The residue to watch on this surface is a histidine. It sits on a β-strand with an arginine right after it in the sequence, a pair of valines nearby, and a lysine and a second arginine further out. A binder landing here meets an aromatic, partly polar ring, some greasy surface and a good deal of positive charge, all within a small area. The target is the cold shock protein from Austwickia chelonae, or possibly one domain of it; cold shock proteins are small β-barrel proteins that bind nucleic acids.

Target: MQASVHRYDEASGKAQVVTDAGEVLTVSATVVRSSGFHRLRIGQRLSLGLDESASVVRISVPGIEPRQSPAGTTPDTA

The binder is a nanobody, a single antibody domain that makes contact mainly through three loops, CDR1, CDR2 and CDR3.

Starting nanobody: QVQLQESGGGLVQAGGSLRLSCAASGSISSLDYMGWYRQAPGKQRELLASITSGGIIFYADSVKDRFTISRDNAKNTVYLQINSLKPEDTAVYYCNSLKFIGDEYVEQYWGQGTQVTVSS

Here is the predicted structure of the unmutated complex.
């Protein structure tokens, strides 16, 4: 699943992204820090890895992502 | 709050072009993101193009090189030029905006949509 960075708070290290379906999700500082990105920029494109609860657990450069999909049992969108 | 109004849709033959507009009004001084989406019957809403207040633009691969997003800040209006239209582009086209409220809150606004119908 892909998204655009909508906001990156340098103080907290957290980000908010908007998915290609128009859903706003939060990316925790831990996930950003573990991603290898030094920081995020508004408008930056990301590939998202979600867990079963639709929480963002991984972010990466689009097109380099492993074959992970948004979820097996997690609802994706309404 | 913020109101978004799309316009410029209509019926067009395949290969044709339209220019869609999204006019923003209300409390618009801090709109940071404007996006164009579409939704065809029985399908999920999909992002087509977006533009940030800093001028960073994105296009979905499905419409890259056919669609162009632009913004007129003086009129608080975002445009989507849609060229080389195909019947599969038939959908309701929606404008979306996000507004920062402090550092933790984001308000999301949608227009009511404009119908684009492409005949073959």

Both chains are numbered straight along the sequences shown, so the nanobody's numbers will not match the usual antibody schemes. None of these nanobodies was made or tested: every structure and every binding effect described here is a computed prediction.

In the starting model, CDR3 covers the histidine, His6 of the target. The binder's Leu98 rests against the target's His6, Val18 and Val24, Phe100 against His6 and Arg7, and Val106 against His6 again. The backbones of Gly102 and Asp103 hydrogen-bond to the target's Arg7, and that of Glu104 to its Gln16. Asp103 also lies close to the target's Asp9, a residue of the same charge. In CDR2, Thr52, Ile56 and Phe58 touch the target's Ile42, Gly43 and Arg45 respectively. Framework residues, among them Tyr37, Leu47 and Trp110, hold the loop from Asp20 to Gly22. This was the first template, and each candidate below was compared with the best design so far.

The first candidate changed two CDR3 residues facing His6. It would seem that Leu98→Val/Phe100→Tyr leaves affinity for the target about where it was. Val98 still touched the target's His6 and Val24 but no longer reached Val18, and Tyr100 kept Arg7 while losing its packing on His6. The backbone hydrogen bond from Gly102 to Arg7 went too, while Gln108 picked up contact with Val24. Both replacements are conservative in size and character, which may be why so little changed. The template stayed as it was.

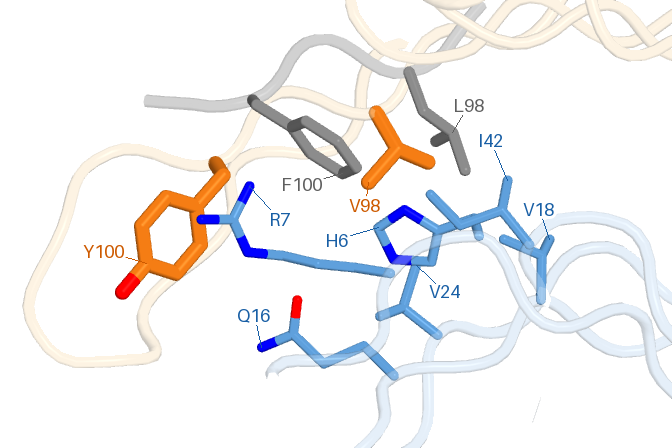
Leu98→Val and Phe100→Tyr beside the target's His6, Arg7, Val18 and Val24, with the old side chains in gray, the new ones in orange and the target in blue. The close-ups each come from a single predicted structure, whose polar contacts are dashed; the text goes by what most predictions agree on, which may be fewer bonds.

Next came one replacement in CDR2 and one late in CDR3. The Phe58→Asn/Gln108→Asp variant is thought to leave this binder less able to bind the target. Phe58 had lain against the target's Arg45, and the side chain of Gln108 had hydrogen-bonded to the backbone of Gly22. With both replaced, the model could not settle on a reliable placement, so there are no new contacts to read. Asn58 is smaller and more polar than the ring it replaced, a plausible loss, but the pair cannot be separated. The template was kept.

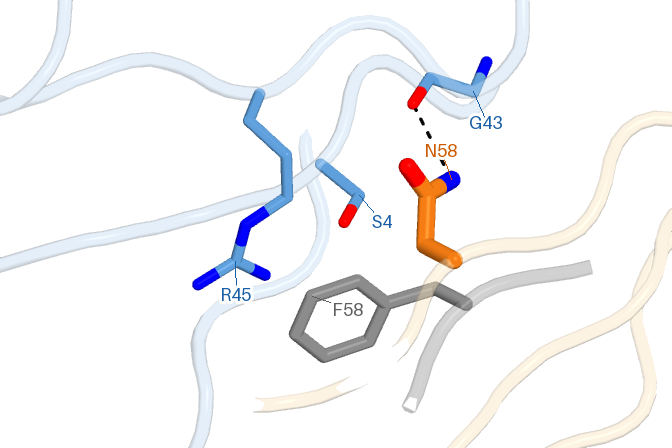
Phe58→Asn near the target's Ser4, Gly43 and Arg45.

The third candidate returned to the CDR3 tip. The modeled complex suggests that Phe100→Tyr/Asp103→Thr, versus the template, tightens binding to the target by a large margin. The contact list actually got shorter: Tyr100 touched only Arg7, and the backbone hydrogen bonds from Gly102 and residue 103 to Arg7 disappeared, although Asp32 in CDR1 now reached His6. What also went was the negative charge of Asp103 beside the target's Asp9, and relief of that repulsion is a reasonable inference. The same change at 100 had made little difference alongside Val98, which points toward Thr103 without proving it. This design became the template.

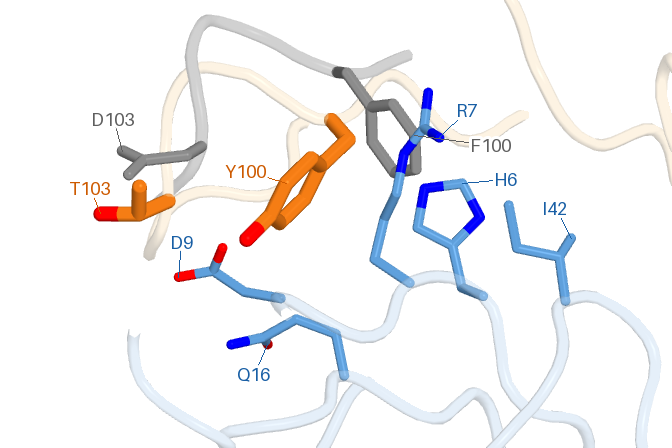
Phe100→Tyr and Asp103→Thr near the target's His6, Arg7 and Asp9.

A single replacement in CDR2 followed. It would seem that Phe58→Leu leaves affinity for the target much lower. Phe58 had packed on the target's Arg45; with Leu58 the predicted complex lost its definite arrangement. Leucine is still greasy but lacks the flat aromatic face, which may have mattered in this setting. The template did not change.

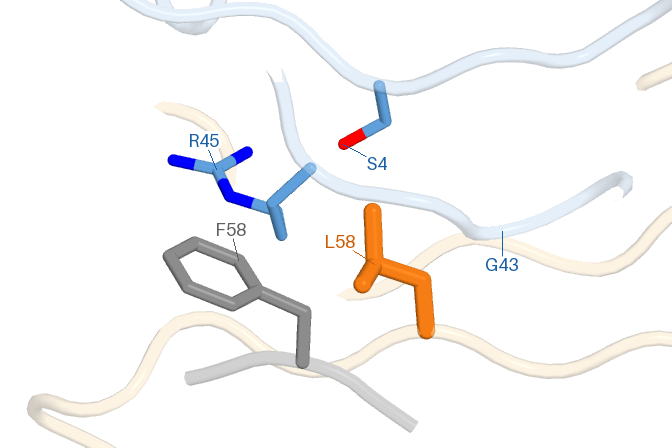
Phe58→Leu near the target's Ser4, Gly43 and Arg45.

The fifth candidate altered two CDR3 positions. The Leu98→Glu/Glu104→Asp variant is thought to leave this binder far less able to bind the target. Leu98 had been nestled against His6, Val18 and Val24, while Glu104 formed a salt bridge with the target's Lys14. Neither new residue could be placed with any confidence. A charged side chain is a poor match for two valines, so Glu98 is the likelier culprit, though Asp104, shorter than glutamate, came along with it. The template held.

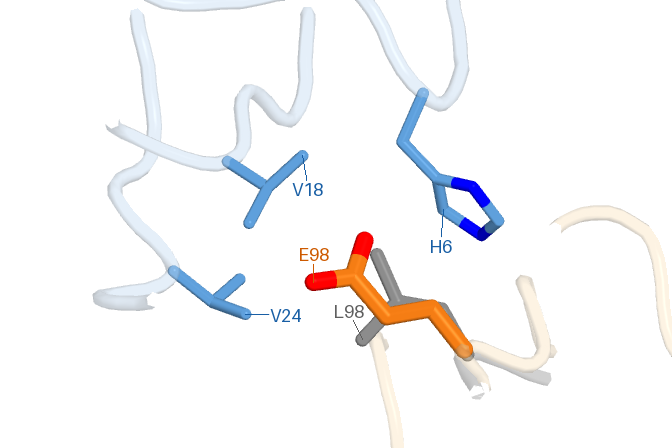
Leu98→Glu, laid onto the earlier design's pose, near the target's His6, Val18 and Val24.

Two CDR2 replacements came next, including a second look at Leu58. The modeled complex suggests that Thr52→Phe/Phe58→Leu, versus the template, tightens binding to the target. Thr52 had touched only Ile42; Phe52 spread over Ser4, His6, Ile42 and Gly43, while Leu58 packed on Gly43 and Arg45. Tyr100 gained hydrogen bonds to both the backbone and the side chain of His6. In exchange, Asp32 let go of His6, Leu98 of Val18, and Ile56 moved from Gly43 to Ile42. The large new ring probably supplied much of the gain, since Leu58 alone had fared badly, but Phe52 was not tried alone. The pair was carried forward.

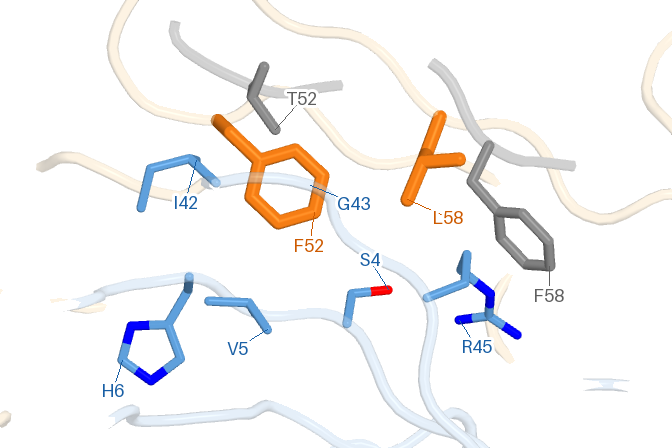
Thr52→Phe and Phe58→Leu near the target's Ser4, His6, Ile42, Gly43 and Arg45.

Then came a replacement in CDR1 that swaps a charged side chain for a neutral one of nearly the same shape. It would seem that Asp32→Asn leaves affinity for the target higher. Neither residue held a lasting contact with the target in its model. The one recorded gain was elsewhere, a backbone hydrogen bond from Glu104 to Gln16, and that hardly explains the result. Asn32 joined the template all the same.

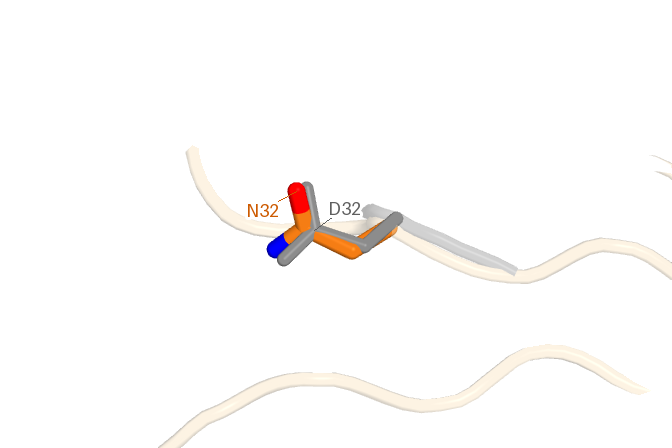
Asp32→Asn in CDR1, with no target residue close enough to be drawn.

The next candidate removed a side chain entirely. The Tyr100→Gly variant is thought to leave this binder less able to bind the target. Tyr100 had hydrogen-bonded to His6, backbone and side chain alike, and packed on His6 and Arg7; Gly100 only grazed Arg7. Asn32 made a new hydrogen bond to His6 and Val106 reached Gln16, but Glu104 lost its backbone hydrogen bond there. Glycine has no side chain to fill the gap, the simplest reading of the loss. Tyr100 stayed.

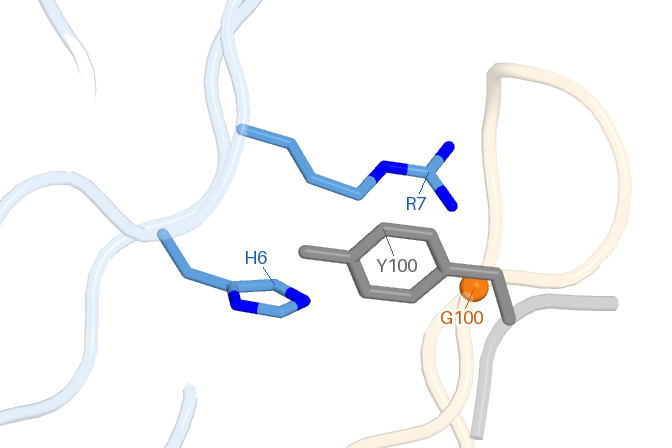
Tyr100→Gly near the target's His6 and Arg7.

Two replacements further along CDR3 were tried together. The modeled complex suggests that Tyr105→Pro/Gln108→Ser, versus the template, loosens binding to the target severely. By contacts alone this is surprising. Tyr105 had merely brushed Arg7, whereas Pro105 packed on His6, Gln16 and Val24, and Ser108 kept the side-chain hydrogen bond to the backbone of Gly22. However, Tyr100 lost its hydrogen bond to the His6 backbone and its packing on Arg7, and Glu104 traded its backbone bond to Gln16 for a side-chain one. Proline stiffens a chain, so a disturbed loop is possible. The template remained.

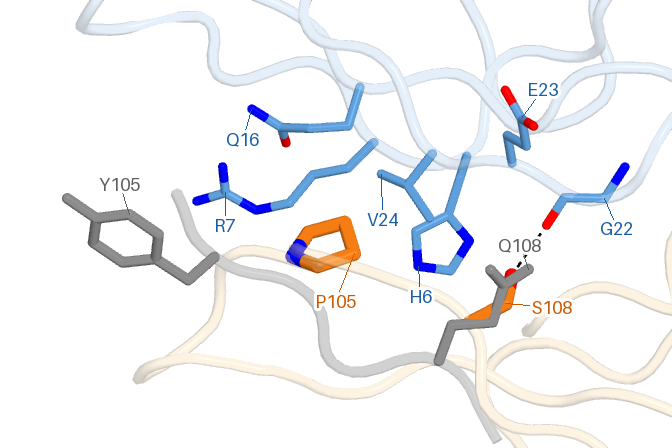
Tyr105→Pro and Gln108→Ser near the target's His6, Gln16, Gly22 and Val24, with the old binder laid onto the new pose.

The tenth candidate worked on the stretch near Lys14. It would seem that Glu104→Met/Tyr105→Gln leaves affinity for the target roughly where it was. Glu104 had combined a salt bridge to Lys14 with its backbone hydrogen bond to Gln16. Met104 kept the backbone bond and packed on Arg7, Asp9, Lys14 and Gln16, while Gln105 made only passing contact with Arg7 and Gln16. Thr103 lost its backbone hydrogen bond to Arg7. Methionine's long, greasy side chain may have offset the missing charge pair. Nothing was carried forward.

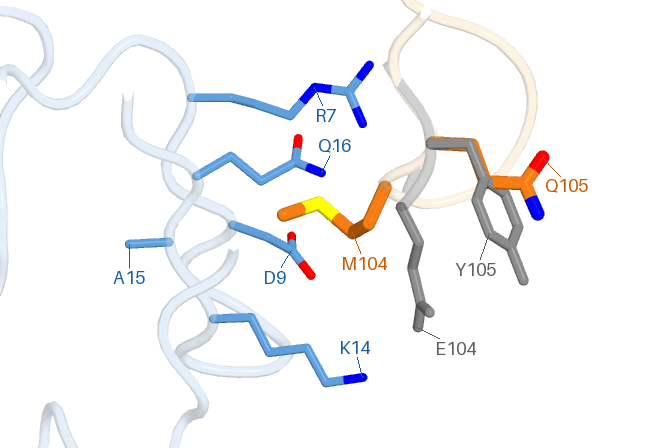
Glu104→Met and Tyr105→Gln near the target's Arg7, Asp9, Lys14 and Gln16.

Another candidate paired a small trim in CDR2 with a new charge in CDR3. The Ser53→Ala/Tyr100→Arg variant is thought to leave this binder far less able to bind the target. Ala53 skimmed Ile42 just as Ser53 had. Arg100 still packed on Arg7, but lost the hydrogen bonds and packing on His6 and set two positive charges close together. That repulsion is the natural suspect, with the caveat that two residues changed. The template stood.

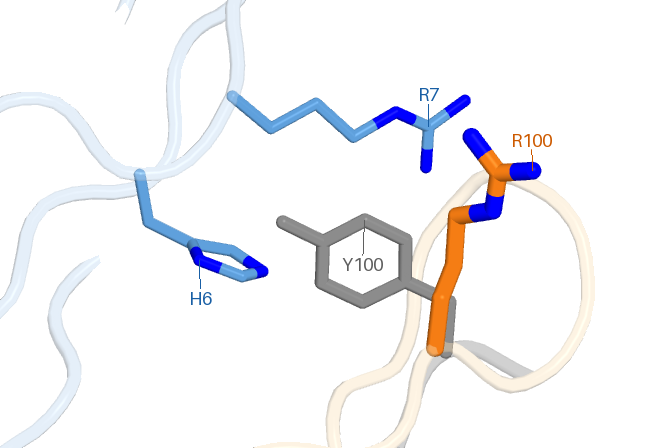
Tyr100→Arg near the target's His6 and Arg7.

Attention then moved to position 58 again, along with a neighbor of Tyr100. The modeled complex suggests that Leu58→His/Ile101→Tyr, versus the template, does not change binding to the target appreciably. His58 kept contact with Arg45 but not Gly43, Tyr101 gave up the slight touch Ile101 had on Arg7, and Leu98 lost Val24. These were modest losses, and the contacts don't show what, if anything, made up for them. The template was unchanged.

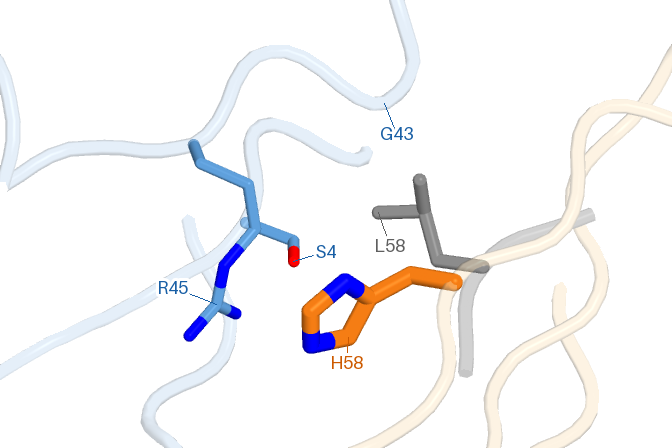
Leu58→His near the target's Ser4, Gly43 and Arg45.

Position 58 was then altered by itself. It would seem that Leu58→Thr leaves affinity for the target about where it was. Leu58 had packed on Gly43 and Arg45, while the smaller Thr58 scarcely met Gly43. Losing that much contact at so little predicted cost suggests that, with Phe52 in place, this side chain contributes little. Leu58 was retained.

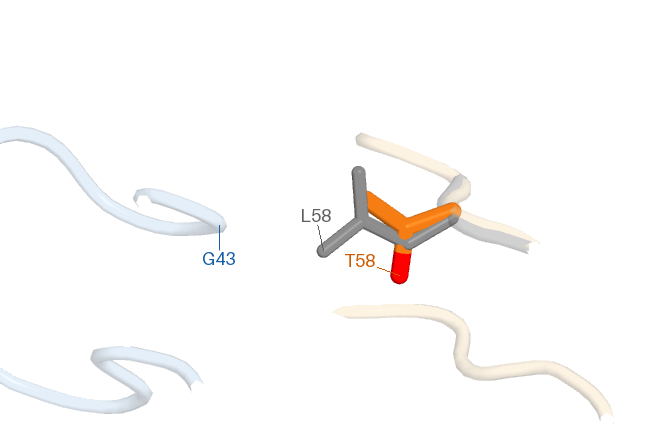
Leu58→Thr near the target's Gly43, with the old binder laid onto the new pose.

The following candidate added a hydroxyl to the CDR2 ring and shortened a CDR3 side chain. The Phe52→Tyr/Tyr105→Thr variant is thought to leave this binder less able to bind the target. Tyr52 gained a hydrogen bond to Ser4 and held on to His6, Ile42 and Gly43, but lost its packing on Val5, and Leu58 came away from Arg45. Thr105 touched Arg7 as lightly as Tyr105 had. A more polar ring may suit this greasy spot less well, though the two changes were not separated. Phe52 stayed.

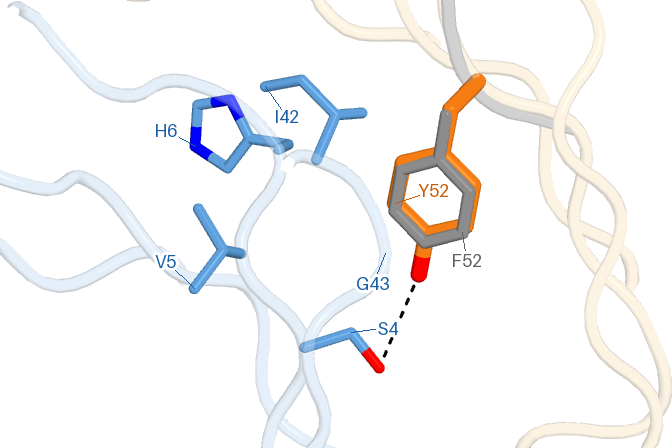
Phe52→Tyr near the target's Ser4, Val5, His6, Ile42 and Gly43.

Leu98 and Glu104 were then replaced together once more. The modeled complex suggests that Leu98→Lys/Glu104→Thr, versus the template, loosens binding to the target drastically. Leu98 had packed on His6 and Val24, and Glu104 had paired with Lys14 while its backbone bonded to Gln16. The new model gave no trustworthy position for either replacement. Lysine puts a charge where leucine had greasy contact, a likely problem, but Thr104 changed too. The template carried on.

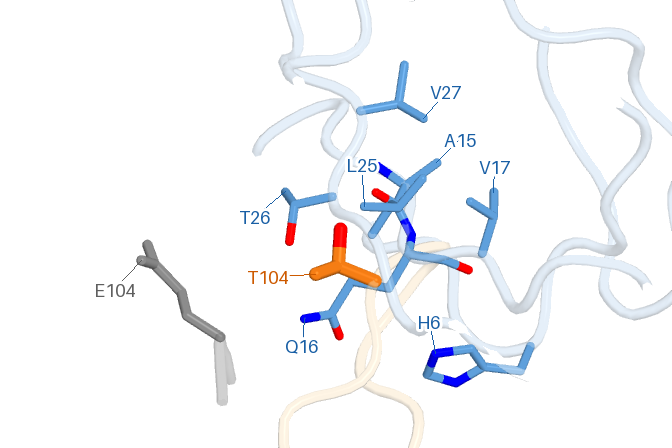
Glu104→Thr, laid onto the earlier design's pose, near the target's His6 and Gln16.

At position 100, the next candidate introduced a negative charge. It would seem that Tyr100→Asp leaves affinity for the target nearly where it was. Asp100 kept a hydrogen bond to the His6 side chain and contact with Arg7, and added a salt bridge to that arginine. It lost the bond to the His6 backbone and the packing on His6, Val106 shifted from His6 to Gln16, and Glu104 lost its backbone hydrogen bond. Opposite charge at Arg7 may have paid for the missing ring. Tyr100 was kept.

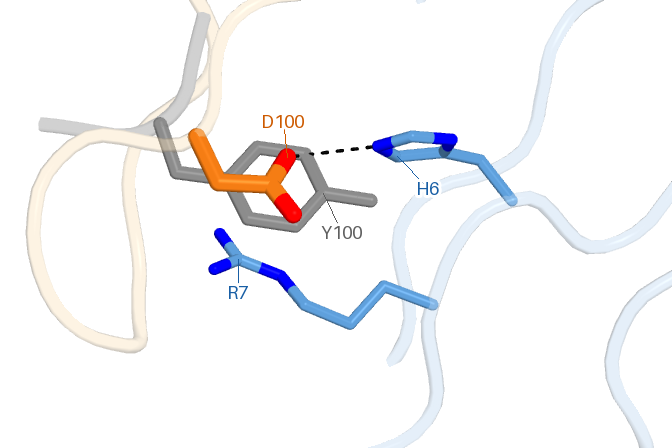
Tyr100→Asp near the target's His6 and Arg7.

Tyr52 then reappeared, this time with a change at the base of CDR3. The Phe52→Tyr/Asn96→Asp variant is thought to leave this binder far less able to bind the target. Phe52 had packed on Ser4, Val5, His6, Ile42 and Gly43, and Asn96 had lightly touched Val18. With both replaced, no dependable arrangement emerged. Asp96 brings a charge toward a valine, which may have hurt, but the shares of the two cannot be told apart. The template survived.

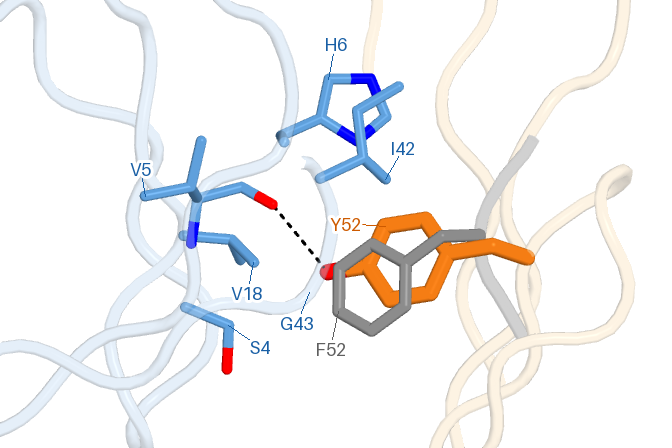
Phe52→Tyr near the target's Ser4, Val5, His6, Ile42 and Gly43.

Finally, arginine at position 100 was tested without a partner. The modeled complex suggests that Tyr100→Arg, versus the template, loosens binding to the target heavily. The contacts matched the earlier pairing with Ala53: hydrogen bonds and packing on His6 gone, and Arg100 crowded against the like-charged Arg7. Arginine alone is therefore enough to produce a large predicted loss, and charge repulsion remains the likeliest reason.

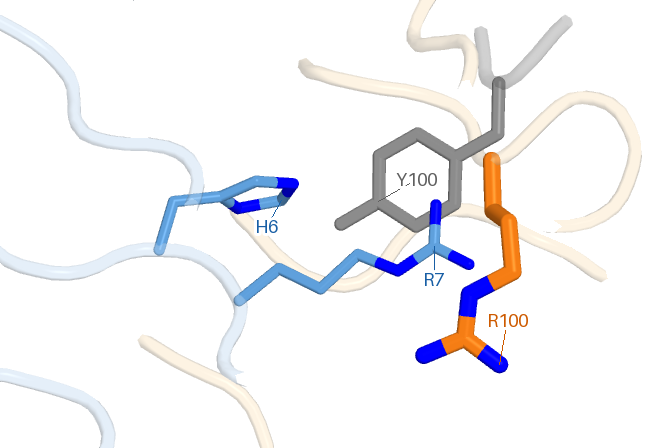
Tyr100→Arg near the target's His6 and Arg7.

The best design overall is thus the one that took up Asn32. It differs from the start at five positions, Asp32→Asn, Thr52→Phe, Phe58→Leu, Phe100→Tyr and Asp103→Thr, and is predicted to bind far better than the starting nanobody.

Best design: QVQLQESGGGLVQAGGSLRLSCAASGSISSLNYMGWYRQAPGKQRELLASIFSGGIILYADSVKDRFTISRDNAKNTVYLQINSLKPEDTAVYYCNSLKYIGTEYVEQYWGQGTQVTVSS

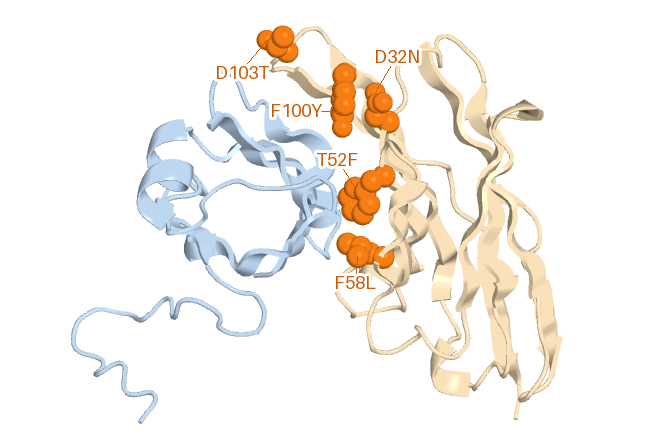
The whole final complex, with the target in pale blue, the binder in pale orange and the side chains that differ from the start as orange spheres.

What does this target want from a binder? The predictions favor an uncharged, greasy residue at 98, against His6 and Val24: valine was tolerated alongside Tyr100, while both candidates with a charge there did very badly, each with a second change. At 100 they favor tyrosine, which can both pack on and hydrogen-bond to His6. Aspartate came out level, glycine cost affinity and arginine cost a great deal, so positive charge beside Arg7 is the thing to avoid. At 52 they favor a large greasy ring over Ile42 and Gly43; tyrosine did worse both times, though never alone.

Position 58 looks forgiving once Phe52 is present, and only then. At 103 a neutral residue seems better than a negative one near Asp9, and Asn32 is favored over aspartate for reasons the contacts leave open. At 104, glutamate suits Lys14, but methionine may serve as well. Proline at 105 and changes to Gln108 are best avoided until each has been tried alone.